An aspartate sits on a loop of the target, a pyridoxamine 5'-phosphate oxidase family protein from a Nitrososphaeria archaeon, and several residues of a 76-residue minibinder gather around it. All structures and binding effects here come from computation, not experiment.

Target: MELVKFSKAESEFILKNEVCRLASITPDGKPHVVPICYIYHDGFFYMVTDLGTAKLRNIKNNPEVSVLIDTYKPNKAVLMWGRADVLTEGEEFKEISNLFFKRFYWARMDRWDEGEAALIKFKPVKKVSWGLK

Starting binder: DIERLMDRYPLTGADRAAVRVAHEDIARQLAAFFSQGEDGHFALYLMDRLYGPTMRAHPELTREIIRLERERLARQ

The predicted pose of the binder on its target:
Amino acid sequence: MELVKFSKAESEFILKNEVCRLASITPDGKPHVVPICYIYHDGFFYMVTDLGTAKLRNIKNNPEVSVLIDTYKPNKAVLMWGRADVLTEGEEFKEISNLFFKRFYWARMDRWDEGEAALIKFKPVKKVSWGLK
Amino acid sequence: DIERLMDRYPLTGADRAAVRVAHEDIARQLAAFFSQGEDGHFALYLMDRLYGPTMRAHPELTREIIRLERERLARQ
């Protein structure tokens, strides 16, 4: 699958925002959608979540997800489809965790080590947007 | 026990009351999100938006309250 390319307006919007809506599929085929913080880094979206959450079980069972970043005054959005991987250890896990600690105060107050949290690594392969150039 | 933990810090009067309210709500929101199978990290993102100045004024107390609450919830 080809990697998506974001326009300048889309990239600025992605970098300005901190929260997305993460959609995943339950084991019995139902939709699940939750808000979650993200970092966009090197073409991937990373989201941290506690172990044992429904979203993590869903993604381990079916890695197809959708991600929406939006605002509502003004009405702007980037909607993405793709696959997600789960990281719990290793160099990439540590590197991205440090980016969260650098970026977010709430993360610095709740630091996690390998095996204490999961990083969802989302690779967008299709996108649409509105309210952006 | 938030009160016992707060006793280890130099908090007095109205400042102590404000710190108590903020940190009790942080603990409550962690517990609420956890009990619903929701993500504690997002709960803390929301608490930072509400109580950010208080959390930043007492960072060690904040870290201890969060760690204590997560340990308590892990035992359930």

That aspartate is the target's Asp50. The binder's third helix lies between it and the target's Tyr105, while the fourth covers Met109 and Asp110. Each round is compared with the baseline, the top design so far.

## Round 1: Asp39Pro

Asp39Pro ranks far lower, with no reliable binding mode predicted. The binder's Asp39, in the loop before helix 3, touches the target's Thr49 and hydrogen-bonds to the backbone of Asp50. Proline removes a like charge near Asp50, but probably costs that bond and stiffens the loop.

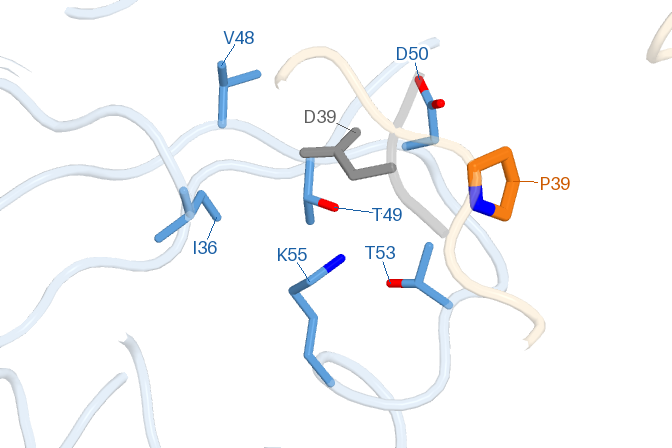
Asp39Pro near the target's Thr49 and Asp50, with the old side chain gray, the new one orange and target residues blue. These views use one predicted model apiece and draw its polar contacts as dashes; a bond that most other predictions lack is treated as absent in the text.

## Round 2: Arg70Phe

Arg70Phe is expected to hurt badly. Arg70, on the binder's helix 4, forms salt bridges with the target's Asp50 and Asp110. A neutral ring cannot balance those charges, which may be why the complex becomes uncertain.

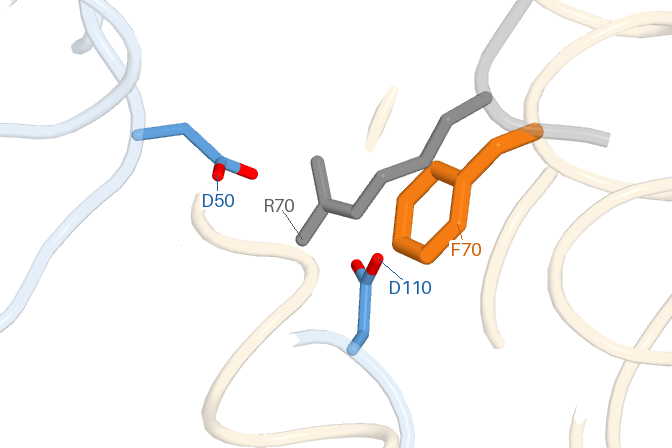
Arg70Phe with the target's Asp50 and Asp110.

## Round 3: Arg70Tyr

Arg70Tyr also ranks far lower, without a dependable placement. Tyrosine's hydroxyl can donate a hydrogen bond, but that seems a poor substitute for a positive charge between the target's aspartates.

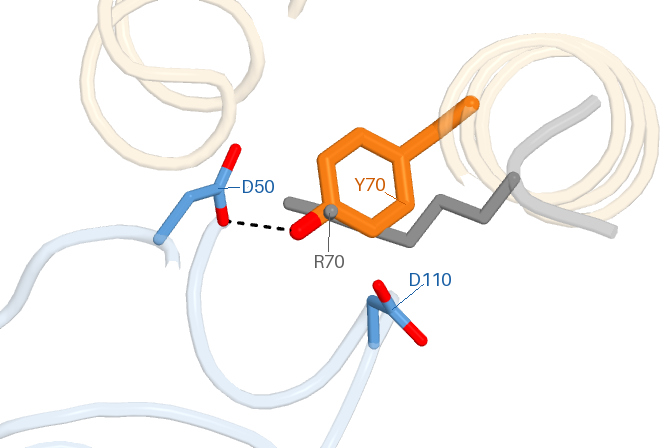
Arg70Tyr beside the target's Asp50 and Asp110.

## Round 4: Gly40Glu

With Gly40Glu, the design ranks far lower and its position is unclear. The binder's Gly40 starts helix 3 and hydrogen-bonds through its backbone to the target's Asp50. Glutamate plausibly crowds this close approach and adds repulsion.

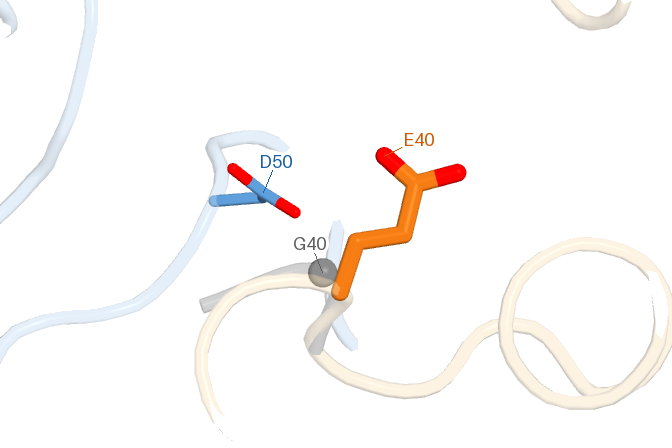
Gly40Glu next to the target's Asp50.

## Round 5: Gly40Arg + Arg56Ala

Gly40Arg + Arg56Ala is expected to hurt greatly, leaving no trustworthy complex. Both charges have now fared poorly at binder position 40, hinting at a lack of room. However, alanine also removes the side chain that rests on the target's Tyr105, so either replacement could be responsible.

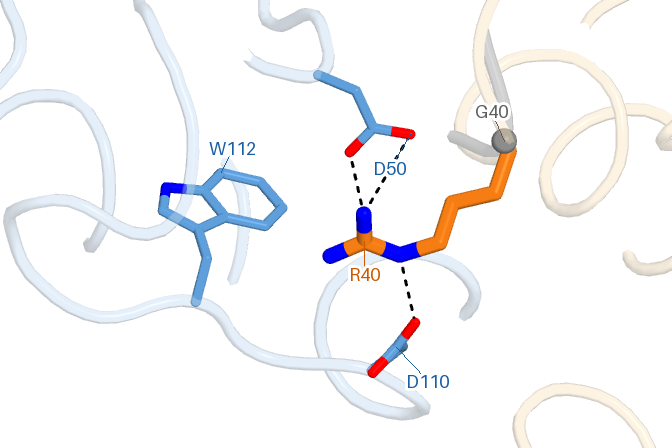
Gly40Arg with the target's Asp50, Asp110 and Trp112.

## Round 6: Glu38Asp + Phe42Leu

Glu38Asp + Phe42Leu ranks lower. On helix 3, the binder's Phe42 covers the target's Val19, Pro35 and Ile36, whereas leucine reaches only Pro35. Binder residue 38 merely grazes the target in either form. Hydrogen bonds from the binder's Asp39 and His41 also disappear. Thinner hydrophobic packing is a likely cause, though it is not tested separately.

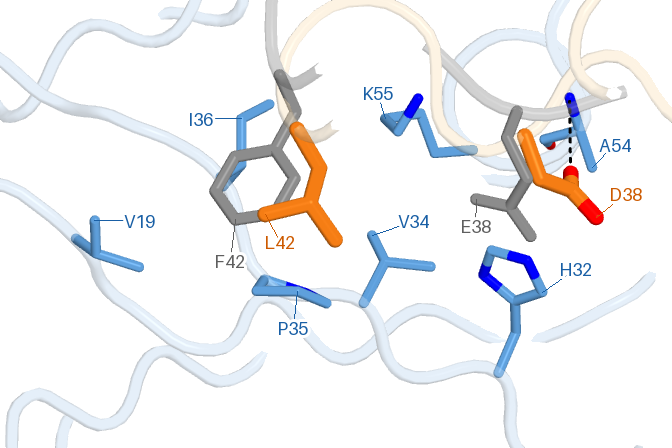
Phe42Leu and Glu38Asp near the target's Val19, Pro35, Ile36 and Lys55.

## Round 7: Tyr45Ser + Ile66Val

The pair Tyr45Ser + Ile66Val ranks far lower, with no convincing fit. The binder's Tyr45 lies against the target's Val19, Cys37 and Trp106, and its Ile66 against Met109 and Asp110. Shrinking both probably sacrifices packing on both helices.

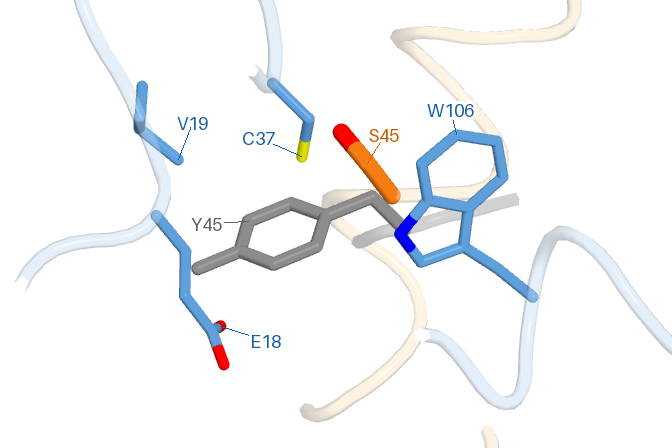
Tyr45Ser among the target's Glu18, Val19, Cys37 and Trp106.

## Round 8: Asp48Glu

Asp48Glu ranks higher and becomes the baseline. On the binder's helix 3, Asp48 touches only the target's Tyr105. Glutamate keeps that contact, adds packing against Trp106 and hydrogen-bonds to its backbone. The charge is unchanged, so the extra carbon's reach probably explains the gain.

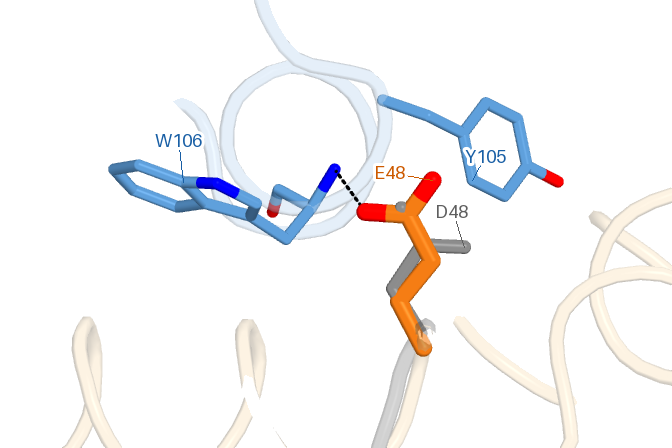
Asp48Glu beside the target's Tyr105 and Trp106.

## Round 9: His41Val

His41Val is expected to hurt. The binder's His41 nestles among the target's Val48, Thr49, Asp50, Trp106 and Trp112, hydrogen-bonding to Asp50 and Asp110. Valine loses those bonds and no longer touches Asp50 or Trp112. New links from the binder's Asp39 to the target's Thr49 and Lys55 apparently cannot compensate.

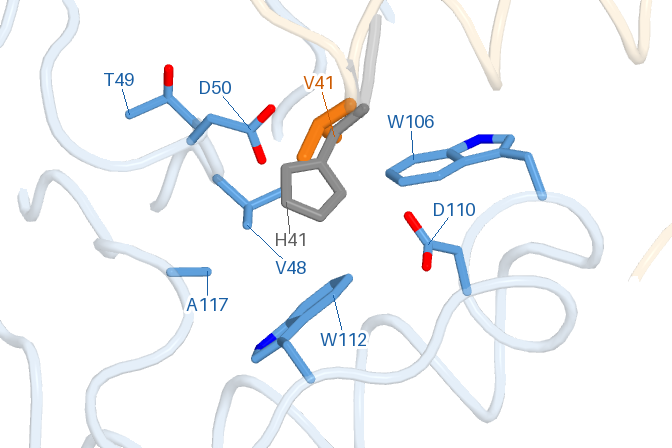
His41Val amid the target's Val48, Asp50, Trp106, Asp110 and Trp112.

## Round 10: Ile66Arg

Ile66Arg ranks far below the baseline, and the binder has no clear placement. A positive charge might seem suited to the target's Asp110, but isoleucine also packs against Met109, where a compact hydrophobic group may fit better.

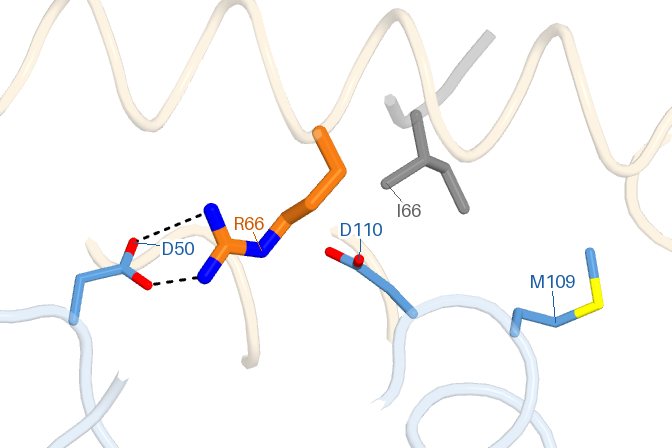
Ile66Arg near the target's Asp50, Met109 and Asp110.

## Round 11: Phe42Val

Phe42Val ranks lower. In the current baseline, the binder's Phe42 spans the target's Val19, Pro35, Ile36 and Cys37; valine retains just Val19 and Pro35. The preceding binder loop finds new contacts, while Gly40 loses its bond to the target's Asp50. As with leucine, a smaller side chain seems to underfill the patch.

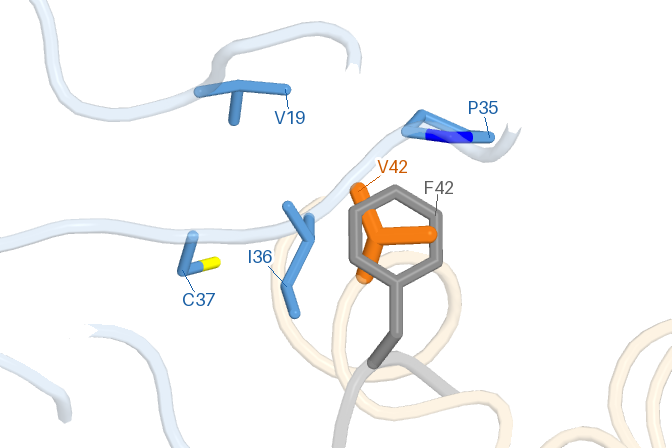
Phe42Val against the target's Val19, Pro35, Ile36 and Cys37.

## Round 12: His41Phe + Leu44Asn

Together, His41Phe + Leu44Asn are expected to hurt. Phenylalanine keeps histidine's packing and extends it to the target's Asp110 and Ala117, but cannot hydrogen-bond to the aspartates. Asparagine trades leucine's packing on Asp110 for a hydrogen bond. Alongside His41Val, this suggests polarity matters at binder position 41, though Leu44Asn may contribute.

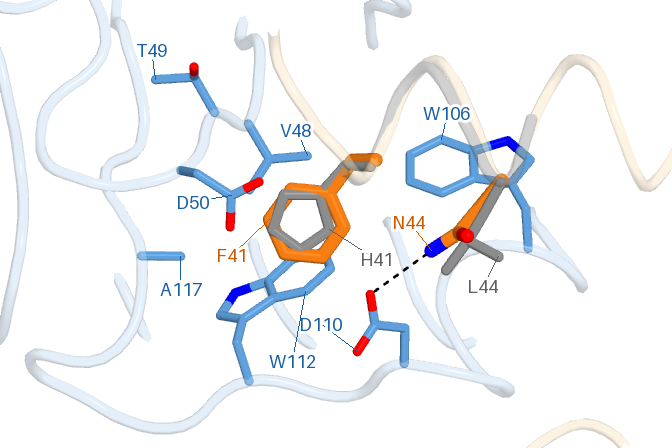
His41Phe and Leu44Asn with the target's Asp50, Trp106, Asp110 and Ala117.

## Round 13: Pro59Ile

For Pro59Ile, the rank is far lower and the complex unresolved. The binder's Pro59 touches the target's Met109, which isoleucine could also do, so contacts do not explain this. Proline may help shape the start of helix 4.

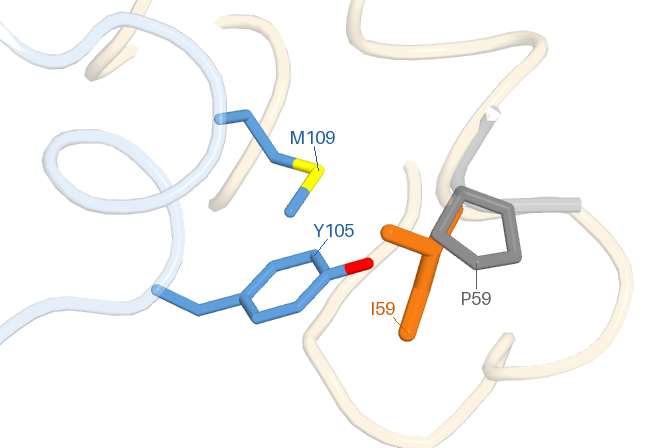
Pro59Ile, laid onto the earlier design's pose, near the target's Tyr105 and Met109.

## Round 14: Glu48Gln + Ile66Gln

Glu48Gln + Ile66Gln is expected to hurt severely and yields no credible arrangement. The first replacement removes the charge from the group bonded to the target's Trp106 backbone. The second puts a polar amide where isoleucine meets Met109. Their effects cannot be separated.

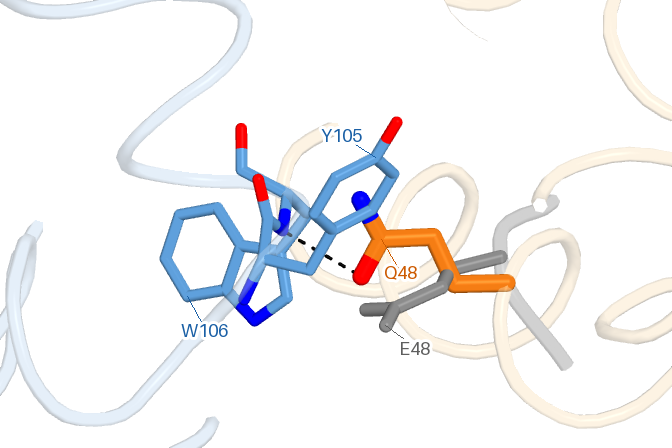
Glu48Gln beside the target's Tyr105 and Trp106.

## Round 15: Ala14Glu + Phe42Trp

Ala14Glu + Phe42Trp ranks higher, and both replacements join the baseline. Tryptophan covers the target's Val19, Pro35 and Ile36, though not Cys37; binder residue 14, on helix 2, makes no lasting contact before or after. The binder's Asp39 gains a salt bridge to the target's Lys55, and its Tyr45 a hydrogen bond to Glu18. Meanwhile, its His41 loses the bond to Asp110, and Glu48 stops packing on Trp106. A broader ring may suit the patch, but neither replacement is tested alone.

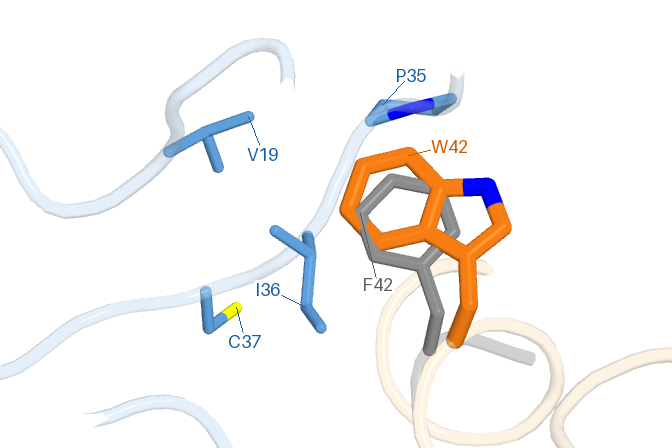
Phe42Trp over the target's Val19, Pro35, Ile36 and Cys37.

## Round 16: Ser35Ala + Pro53Asp

Ser35Ala + Pro53Asp ranks about level, so the baseline stays. Neither binder position, on helices 2 and 3 respectively, touches the target consistently in either form, which fits the lack of change.

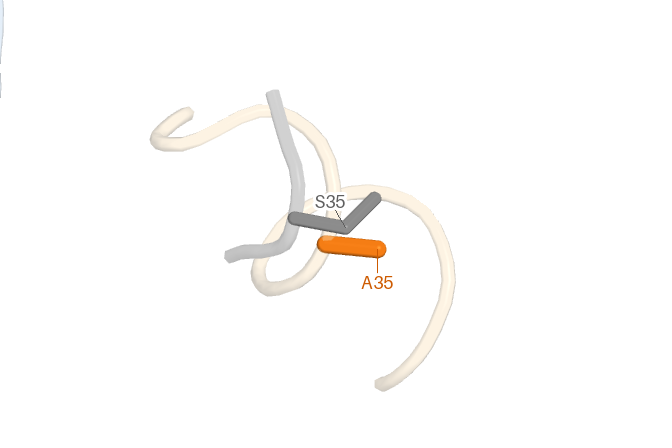
Ser35Ala, with no target residue close enough to be drawn.

## What this target wants

The best design is that of round 15, carrying Ala14Glu + Phe42Trp + Asp48Glu. It ranks far higher than the start, with a confidently predicted interface.

Final binder: DIERLMDRYPLTGEDRAAVRVAHEDIARQLAAFFSQGEDGHWALYLMERLYGPTMRAHPELTREIIRLERERLARQ

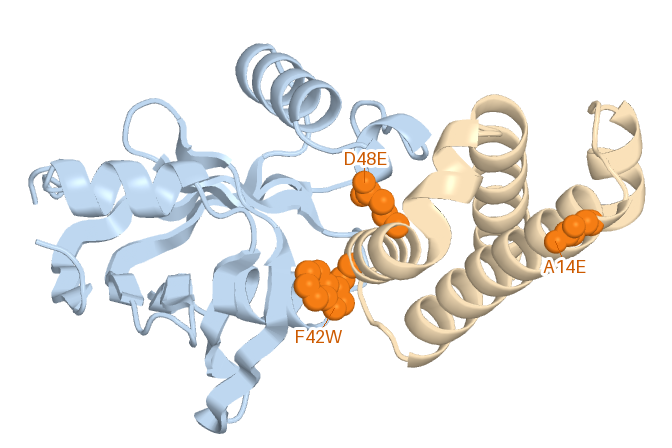
The final complex, with the target pale blue, the binder pale orange and side chains that differ from the start as orange spheres.

Around the target's Asp50 and Asp110, the predictions favor a binder with aspartate at 39, glycine at 40, a hydrogen-bonding histidine at 41 and a positive arginine at 70. They favor a large aromatic at 42 over the target's Val19, Pro35 and Ile36, and glutamate at 48 to reach the Trp106 backbone. Against the target's Met109, they support keeping the binder's Pro59 and Ile66. The binder's Tyr45 also looks worth keeping, although it was only replaced as part of a pair.

The changes predicted to be costly are proline at binder position 39, charged bulk at 40, purely hydrophobic groups at 41, smaller side chains at 42, isoleucine at 59, arginine at 66 and neutral rings at 70.